# Side-chain swaps in a nanobody against a Hyphomicrobiales Transfer Agent

Target, the Transfer Agent protein from Hyphomicrobiales: MANKYRGEIDAKFDGRTYTLCLTLGALAELESAFEVDNLLDLTERFRQGSFRADDMIRILGAGLRGGGHCLSNDDVAEIRADGGITGIATCVSELLNATFASDEVIIPPQNAPESAPINQ

Starting nanobody, numbered sequentially along the chain: QVQLQESGGGLVQAGGSLRLSCAASGSSVSRYAMDWDRQAPGKQRELVATILMLGFLIYADSVKGRFTISRDNAKNTVYLQMNSLKPEDTAVYYCNAHRLSPGGDLERYWGQGTQVTVSS

Predicted complex (target, then binder):
Amino acid sequence: MANKYRGEIDAKFDGRTYTLCLTLGALAELESAFEVDNLLDLTERFRQGSFRADDMIRILGAGLRGGGHCLSNDDVAEIRADGGITGIATCVSELLNATFASDEVIIPPQNAPESAPINQ
Amino acid sequence: QVQLQESGGGLVQAGGSLRLSCAASGSSVSRYAMDWDRQAPGKQRELVATILMLGFLIYADSVKGRFTISRDNAKNTVYLQMNSLKPEDTAVYYCNAHRLSPGGDLERYWGQGTQVTVSS
């Protein structure tokens, strides 16, 4: 697909701006870590349940490494973001949104991410 | 920027239910991660629930299984269904919207809050 977006976002942690990207390698890492056959299964799991802190660390870490930063998941676990846990969750959500919106044919789920409005 | 107004709070007996609404104007709720937070007297504000842009859900352990967050994009409104209420749920409940700016800073917008009081 000739998509010009790279699926990157910027996020500020500890007063510094990082570029995050779920590269193909990062996506493979996440499929393995979450034991899913594809990322559509992962998104459905998260829609049915809560994110855990460990889930967010894995996604954030994969995105940071995909953006070219040498941070382990242990390093990521120590990151401080504005807004605390919900600020981190927003970064993860933005990263996943940038990845899925740019990159795949999405079959509309019966349980859409919002309540199925068409107007924006 | 988005403006938020909560409603639906009140006095309820333990074991009862309430549904809070957070009506948004000025922008679509679909462009934000949407949180419900609460603050009891003398306590720090705490996260109750989050619905992310892709429909991913986060709940505090203390409310999981009893509270449900949802979003209706057609009505531009976020809800918190609170079942099996306990006196410990007594607090002012705040809706907030957040997203990343292009520079990676967290933008966050708060409602004014609605009081929930659960009597024994």
């Amino acid at each position: 697909m000739a998509n010009k977006y790279r699926g990157e976002i910027d996020a500020k942690f500890d007063g510094r701006t990082y570029t995050l990207c779920l590269t193909l390698g990062a996506l493979a890492e996440l499929e393995s870590a979450f034991e899913v056959d594809n990322l559509l299964d992962l998104t459905e799991r998260f829609r049915q349940g809560s994110f855990r802190a460990d889930d967010m660390i894995r996604i954030l870490g994969a995105g940071l490494r995909g953006g070219g930063h040498c941070l382990s998941n242990d390093d990521v676990a120590e990151i401080r973001a504005d807004g605390g846990i919900t600020g981190i969750a927003t970064c993860v959500s933005e990263l996943l949104n940038a990845t899925f919106a740019s990159d795949e044919v999405i079959i509309p789920p019966q349980n859409a991410p919002e309540s199925a409005p068409i107007n924006q | 920027q988005v403006q938020l107004q909560e409603s639906g709070g009140g006095l309820v007996q333990a074991g009862g239910s309430l549904r809070l609404s957070c009506a948004a104007s000025g922008s679509s709720v679909s462009r934000y991660a949407m949180d419900w937070d609460r603050q009891a007297p003398g306590k720090q504000r705490e996260l109750v629930a989050t619905i992310l842009m892709l429909g991913f859900l986060i709940y505090a352990d203390s409310v999981k299984g009893r509270f449900t967050i949802s979003r209706d994009n057609a009505k531009n409104t976020v809800y918190l269904q609170m079942n099996s209420l306990k006196p410990e749920d007594t607090a002012v409940y705040y809706c907030n919207a957040h997203r990343l700016s292009p520079g990676g800073d967290l933008e966050r917008y708060w409602g004014q809050g609605t009081q929930v009081t659960v009597s024994s």

Every structure and binding effect described here was predicted by computation, and none was measured.

## 1. Leu100Pro

The first mutant swapped the binder's Leu100, in CDR3, for proline. The leucine lay against the target's Cys91 and Glu94, and its backbone made a hydrogen bond to Glu94.

The predicted effect of Leu100Pro was strongly unfavorable for binding, so the starting design remained the incumbent. No reliable pose emerged. Proline has no backbone NH to donate and restricts a loop's shape, so it may have disrupted both the hydrogen bond and the nonpolar fit.

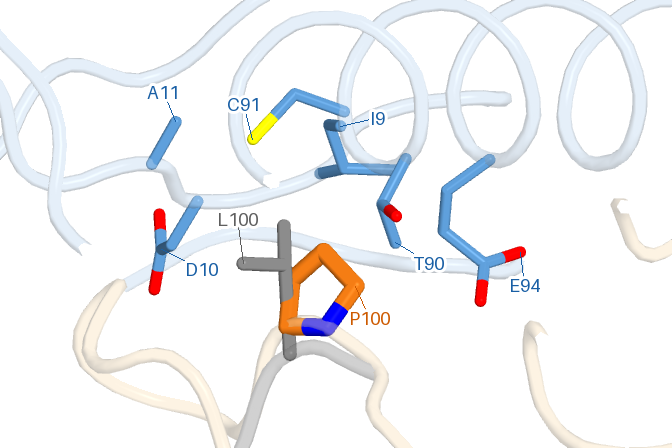
Leu100Pro near the target's Cys91 and Glu94, with the old side chain gray, the new one orange and target residues blue. The close-ups each come from a single predicted structure, whose polar contacts are dashed; the discussion ignores those that don't recur across predictions.

## 2. Ile58Leu and Pro102Asp

The binder's Ile58, in CDR2, rested on the target's Phe51, while Pro102, in CDR3, only grazed the target's Asp10.

Against the incumbent, these swaps were predicted to make a better binder, and both were carried forward. Leu58 kept the contact with Phe51, and Asp102 formed a salt bridge with the target's Lys4. The new charge pair could have helped, as could a better fit against the aromatic ring, but neither swap was tested alone.

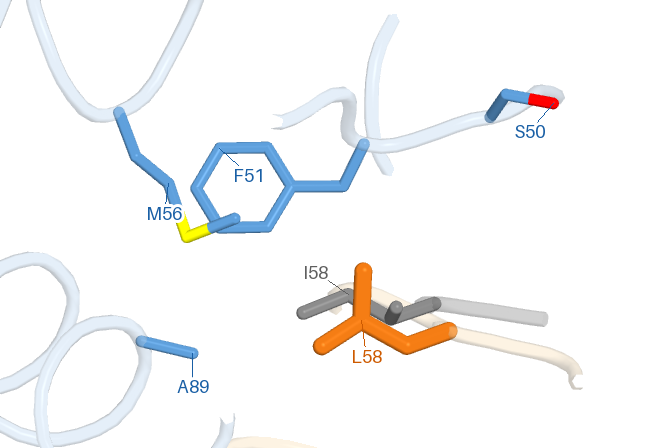
Ile58Leu beside the target's Phe51 and Met56.

## 3. Leu100Ser

This mutant put serine in place of the binder's Leu100, which touched the target's Cys91 and Glu94 and held Glu94 through a backbone hydrogen bond.

What Leu100Ser produced was much weaker predicted binding, and it was discarded. The complex could not be modelled with confidence. Serine, unlike proline, retains a backbone NH, which suggested that an ordinary backbone was insufficient here and that leucine's nonpolar bulk mattered.

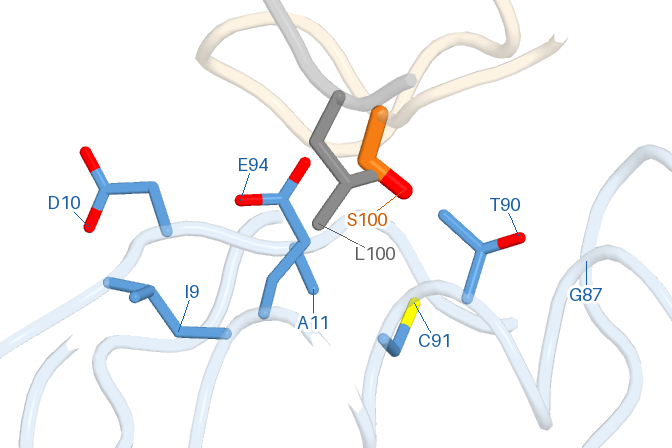
Leu100Ser, overlaid on the incumbent's pose, near the target's Cys91 and Glu94.

## 4. Leu54Phe

The binder's Leu54, in CDR2, leaned on the target's Leu96 and Asn97 and made a backbone hydrogen bond to Arg47.

For the Leu54Phe mutant, predicted affinity fell relative to the incumbent, so leucine stayed. Phe54 kept the hydrogen bond and touched the target's Thr43, Arg47, Asn97 and Ala101, but lost Leu96. The ring spread more widely, apparently at the cost of a snug fit between two leucines. A broader contact need not be a better one.

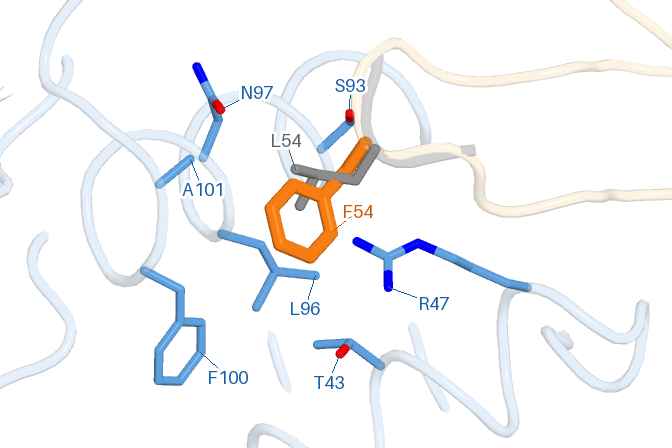
Leu54Phe among the target's Thr43, Arg47, Leu96 and Asn97.

## 5. Ala33Val

The binder's Ala33, in CDR1, made only glancing contact with the target's Thr90.

With Ala33Val, the binder's affinity was expected to rise, and this mutant became the incumbent. Valine sat properly against Thr90, its extra methyl groups probably filling a small gap beside the helix.

Other contacts shifted too. The binder's Met53 reached the target's Asn97, and Leu100 gained Ala11 and Thr90. Meanwhile, the binder's Leu47 left Thr86, Leu52 left Ala89, and Arg108 lost its hydrogen bond to Thr86. Some of the benefit may have come from this resettling.

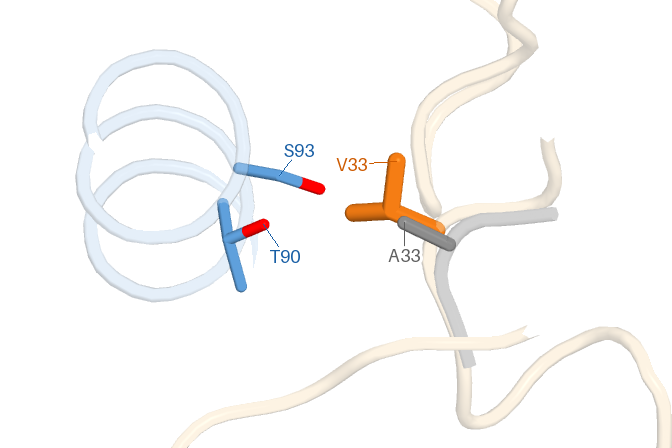
Ala33Val next to the target's Thr90 and Ser93.

## 6. Leu100Ile and Gly104Trp

Both swaps fell in CDR3. The binder's Leu100 now touched the target's Ala11, Thr90, Cys91 and Glu94, while Gly104 shared a backbone-to-backbone hydrogen bond with Lys12, on a target strand.

The pair's computed effect on binding was highly unfavorable, and the incumbent stood. No dependable pose was found. Isoleucine branches closer to the backbone than leucine, and tryptophan adds great bulk where glycine had allowed a close approach. Either could have spoiled the fit.

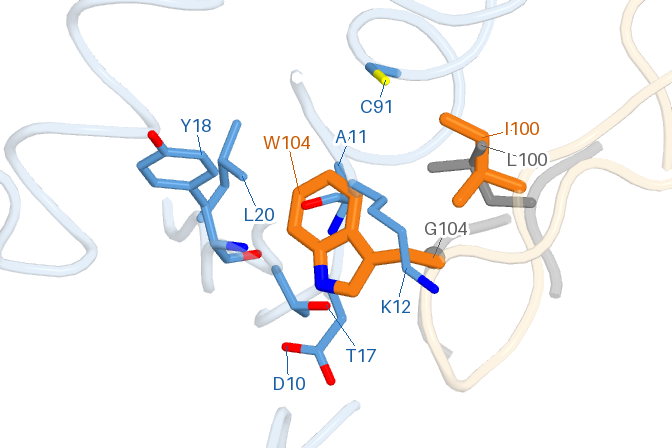
Leu100Ile and Gly104Trp, overlaid on the incumbent's pose, near the target's Ala11, Lys12 and Cys91.

## 7. Met53Ala and Gly104Leu

The binder's Met53, in CDR2, lay against the target's Glu94 and Asn97, with a backbone hydrogen bond to Ser93. Gly104 was paired with the backbone of the target's Lys12.

Compared with the incumbent, this mutant was predicted to be a far poorer binder and was dropped. Ala53 kept only the bond to Ser93. Leu104 touched the target's Asp10, Ala11 and Thr17, but the pairing with Lys12 disappeared.

The binder's Val33 also left Thr90, although Leu57 and Leu58 gained contacts around the target's Phe46, Arg47 and Arg52. Losing the strand pairing was a plausible cost, but the shortened side chain at 53 could have shared the blame.

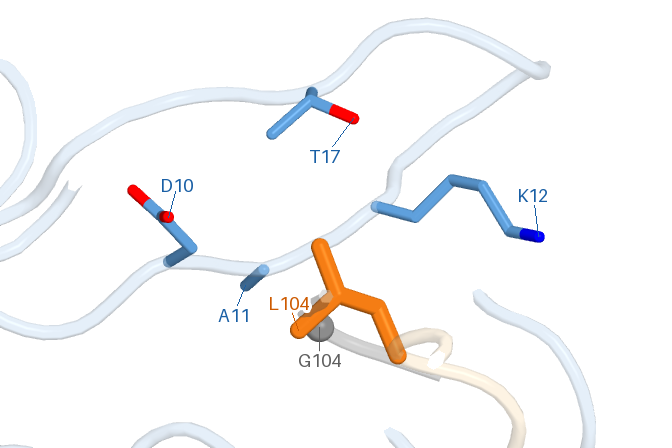
Gly104Leu beside the target's Asp10, Ala11, Lys12 and Thr17.

## 8. Met53Ser and His98Asn

Here the binder's Met53, which contacted the target's Ser93, Glu94 and Asn97, became serine. His98, a CDR3 residue that touched the target's Thr86 and hydrogen-bonded to Thr90, became asparagine.

Together the swaps produced tighter predicted binding, and the mutant took over as incumbent. Ser53 retained the backbone bond to Ser93 and added a hydrogen bond to Asn97, which alanine had not made. Asn98 nestled against both threonines without histidine's hydrogen bond.

Elsewhere, the binder's Asp35 gained a hydrogen bond to Thr86, and Leu58 reached Arg52. Compact polar side chains seemed to suit this polar helix face, though the credit could not be divided between the swaps.

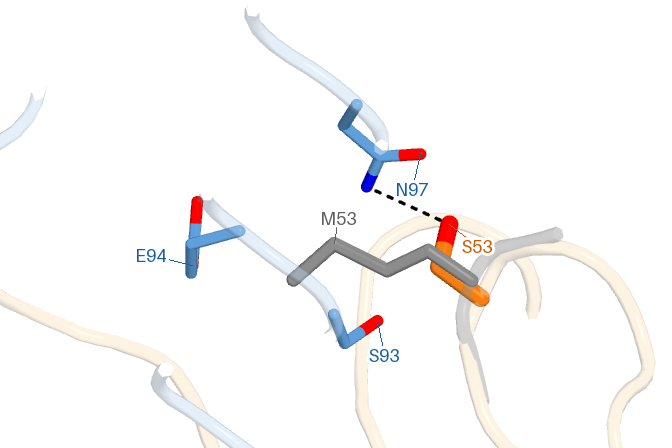
Met53Ser beside the target's Ser93, Glu94 and Asn97.

## 9. Phe56Tyr and Leu100Tyr

The binder's Phe56, in CDR2, sat among the target's Thr43, Phe46, Arg47, Phe51 and Leu96. Leu100 occupied its site between Ala11, Thr90, Cys91 and Glu94.

For the double tyrosine mutant, computed affinity fell steeply, and neither swap was kept. The pose shifted, yet both tyrosines preserved the old contacts. Tyr100 even added contact with the target's Gly87, including a hydrogen bond to its backbone.

The contacts did not explain this result. Possibly the hydroxyl at 56 was costly to bury, or the ring at 100 pushed the binder out of place.

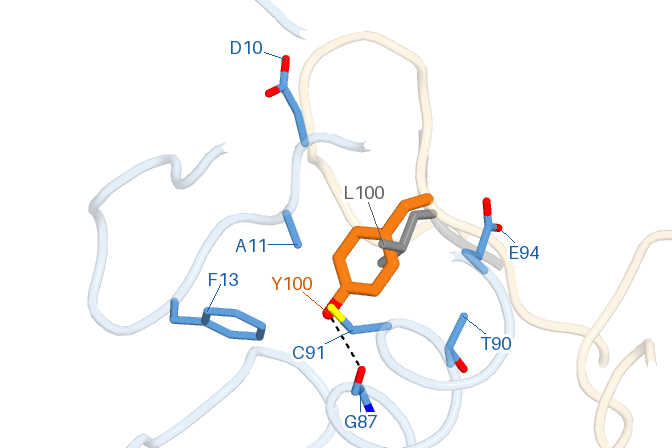
Leu100Tyr among the target's Ala11, Gly87, Thr90, Cys91 and Glu94.

## 10. Ser53Tyr and Leu106Ala

The binder's Ser53 was hydrogen-bonded to the target's Ser93 and Asn97. Leu106, in CDR3, covered the target's Gly87 and Thr90.

With both swaps, affinity was expected to drop sharply, and the incumbent was retained. The mutant had no trustworthy pose. A rigid tyrosine ring may have crowded a site that accepted serine or flexible methionine, while alanine may have left the helix uncovered near Gly87.

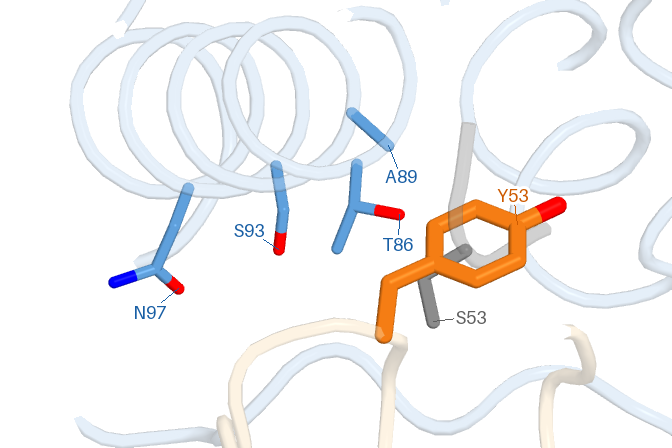
Ser53Tyr near the target's Ala89, Ser93 and Asn97.

## 11. Leu100Glu

Glutamate replaced the binder's Leu100, whose neighbors were the target's Ala11, Thr90, Cys91 and Glu94.

The modelled effect of Leu100Glu was very unfavorable for binding, so it was set aside. No convincing complex emerged. The swap would have put a negative charge into a partly nonpolar site beside Glu94, probably combining repulsion with the cost of shedding water. Like serine, glutamate appeared unable to supply leucine's hydrophobic fit.

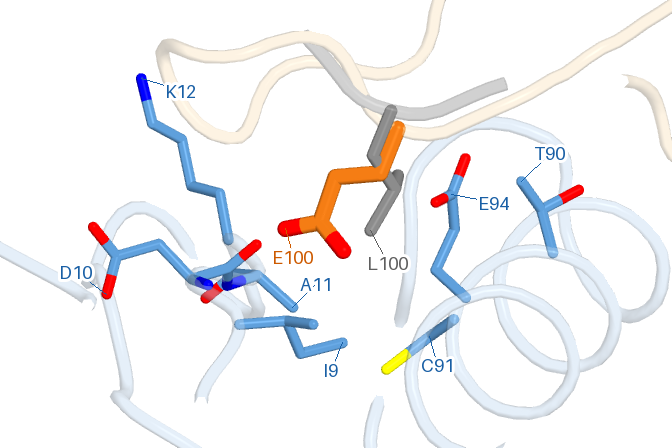
Leu100Glu, overlaid on the incumbent's pose, near the target's Ala11, Cys91 and Glu94.

## 12. Leu54Glu and Leu106Val

The binder's Leu54 touched the target's Leu96 and made its backbone hydrogen bond to Arg47. Leu106 lay over the target's Gly87 and Thr90.

Against the incumbent, the pair was predicted to leave a much poorer binder and was not adopted. The pose was uncertain. Despite the nearby Arg47, glutamate was probably a poor partner for Leu96, and valine may have been too short at 106. Their effects could not be separated.

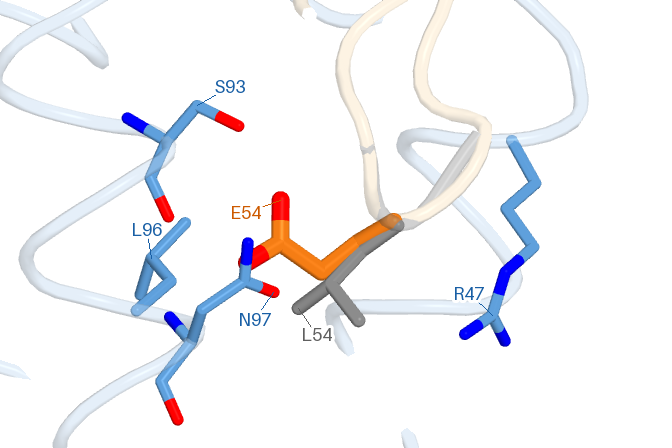
Leu54Glu, overlaid on the incumbent's pose, near the target's Arg47 and Leu96.

## 13. Arg108Tyr

The binder's Arg108, in CDR3, still rested against the target's Thr86, although their earlier hydrogen bond was gone.

What Arg108Tyr produced was weaker predicted binding, and arginine stayed. Tyr108 made no consistent contact with the target. Arginine's long, flexible chain could presumably reach Thr86 where a stiff ring could not.

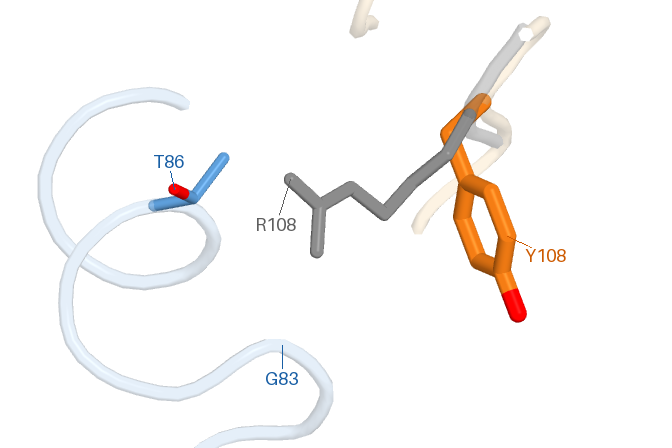
Arg108Tyr near the target's Gly83 and Thr86.

## 14. Leu54Ser and Phe56Leu

These CDR2 swaps replaced the binder's Leu54, next to the target's Arg47 and Leu96, and Phe56, surrounded by Thr43, Phe46, Arg47, Phe51 and Leu96.

For this mutant, modelled affinity fell far below that of the incumbent, which remained in place. The binder adopted a different pose, with Ser54 hydrogen-bonded to the target's Asp75 and Leu56 against Leu71. Shrinking both hydrophobic side chains probably left too little to hold CDR2 at its original site.

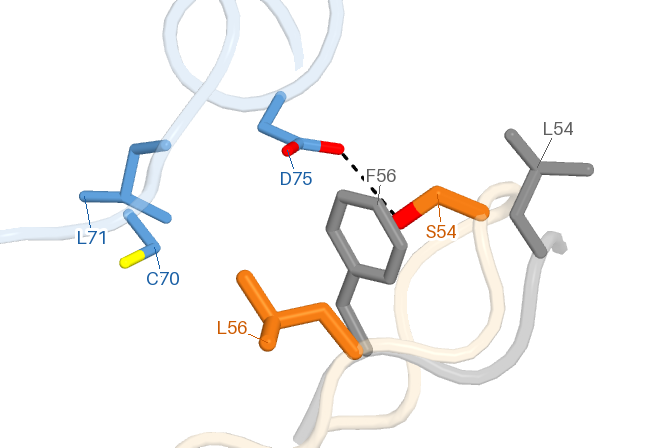
Leu54Ser and Phe56Leu near the target's Leu71 and Asp75, with the old binder overlaid on the new pose.

## 15. Leu52Gly and Ser53Asp

The binder's Leu52, in CDR2, touched the target's Phe51 and Ser93. Its neighbor Ser53 hydrogen-bonded to Ser93 and Asn97.

With these swaps, affinity was expected to fall heavily, and both were discarded. The binder could not be placed reliably. Glycine would have removed the nonpolar cover from Phe51 and loosened the loop, while aspartate would have brought a negative charge near the target's Glu94. Either might have been responsible.

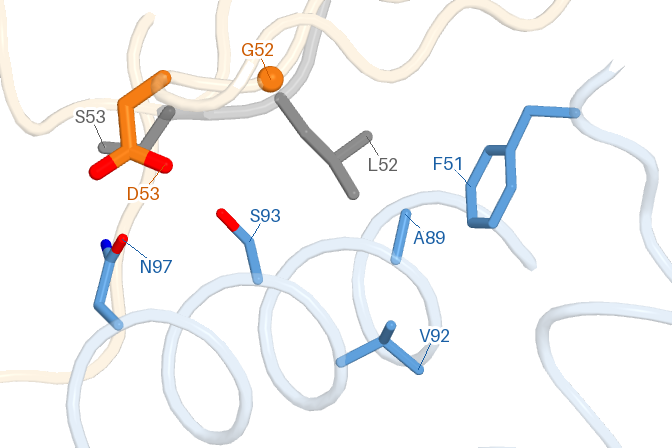
Leu52Gly and Ser53Asp, overlaid on the incumbent's pose, near the target's Phe51, Ser93 and Asn97.

## 16. Leu52Arg and Phe56Tyr

The binder's Leu52 and Phe56 both touched the target's Phe51. Leu52 also reached Ser93, and Phe56 reached Thr43, Phe46, Arg47 and Leu96.

The predicted effect was strongly unfavorable for binding, and the incumbent held. No credible pose resulted. Arginine may have placed a charge against a hydrophobic surface, not far from the target's Arg52. Tyr56 had now appeared in two mutants with large predicted losses, but never alone, so its role remained uncertain.

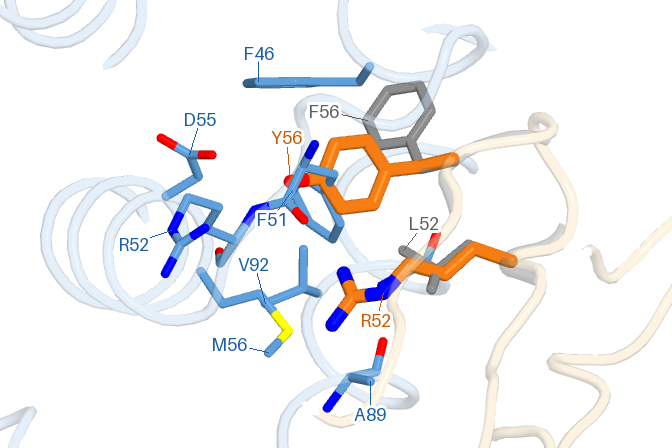
Leu52Arg and Phe56Tyr, overlaid on the incumbent's pose, near the target's Phe46, Phe51 and Arg52.

## The resulting design

The best design was the eighth mutant, carrying Ala33Val, Met53Ser, Ile58Leu, His98Asn and Pro102Asp. It was predicted to bind far better than the starting nanobody, through a confidently modelled interface.

Its sequence: QVQLQESGGGLVQAGGSLRLSCAASGSSVSRYVMDWDRQAPGKQRELVATILSLGFLLYADSVKGRFTISRDNAKNTVYLQMNSLKPEDTAVYYCNANRLSDGGDLERYWGQGTQVTVSS

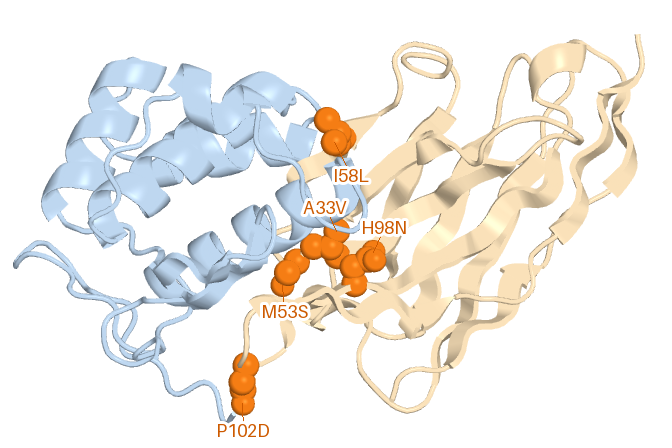
The whole final complex, with the target pale blue, the binder pale orange and side chains that differ from the start as orange spheres.

## What this target wants from a binder

The predictions favored a hydrophobic CDR2, with the binder's Leu52, Leu54, Phe56 and Leu58 covering the patch formed by the target's Phe46, Phe51, Met56 and Leu96. Backbone hydrogen bonds from the binder's Ser53, Leu54 and Leu57 reinforced that contact.

Along the target's helix from Thr86 to Asn97, they favored compact side chains: valine at binder position 33 and, tested only together, serine at 53 and asparagine at 98. The binder's Asp35, Leu106 and Arg108 added contacts around Thr86 and Thr90.

In CDR3, they favored leucine at 100, where proline, serine and glutamate each caused a large predicted loss unaided. They also favored keeping Gly104 for backbone pairing with the target's Lys12, next to the salt bridge from Asp105. Asp102 was less clearly useful, since its bridge to Lys4 was not among the final contacts.

The swaps to avoid, on these predictions, were those that shrank or charged the hydrophobic anchors, added bulk at 104, or put aromatic rings at 53, 54, 100 or 108. Several of those warnings rested only on paired swaps.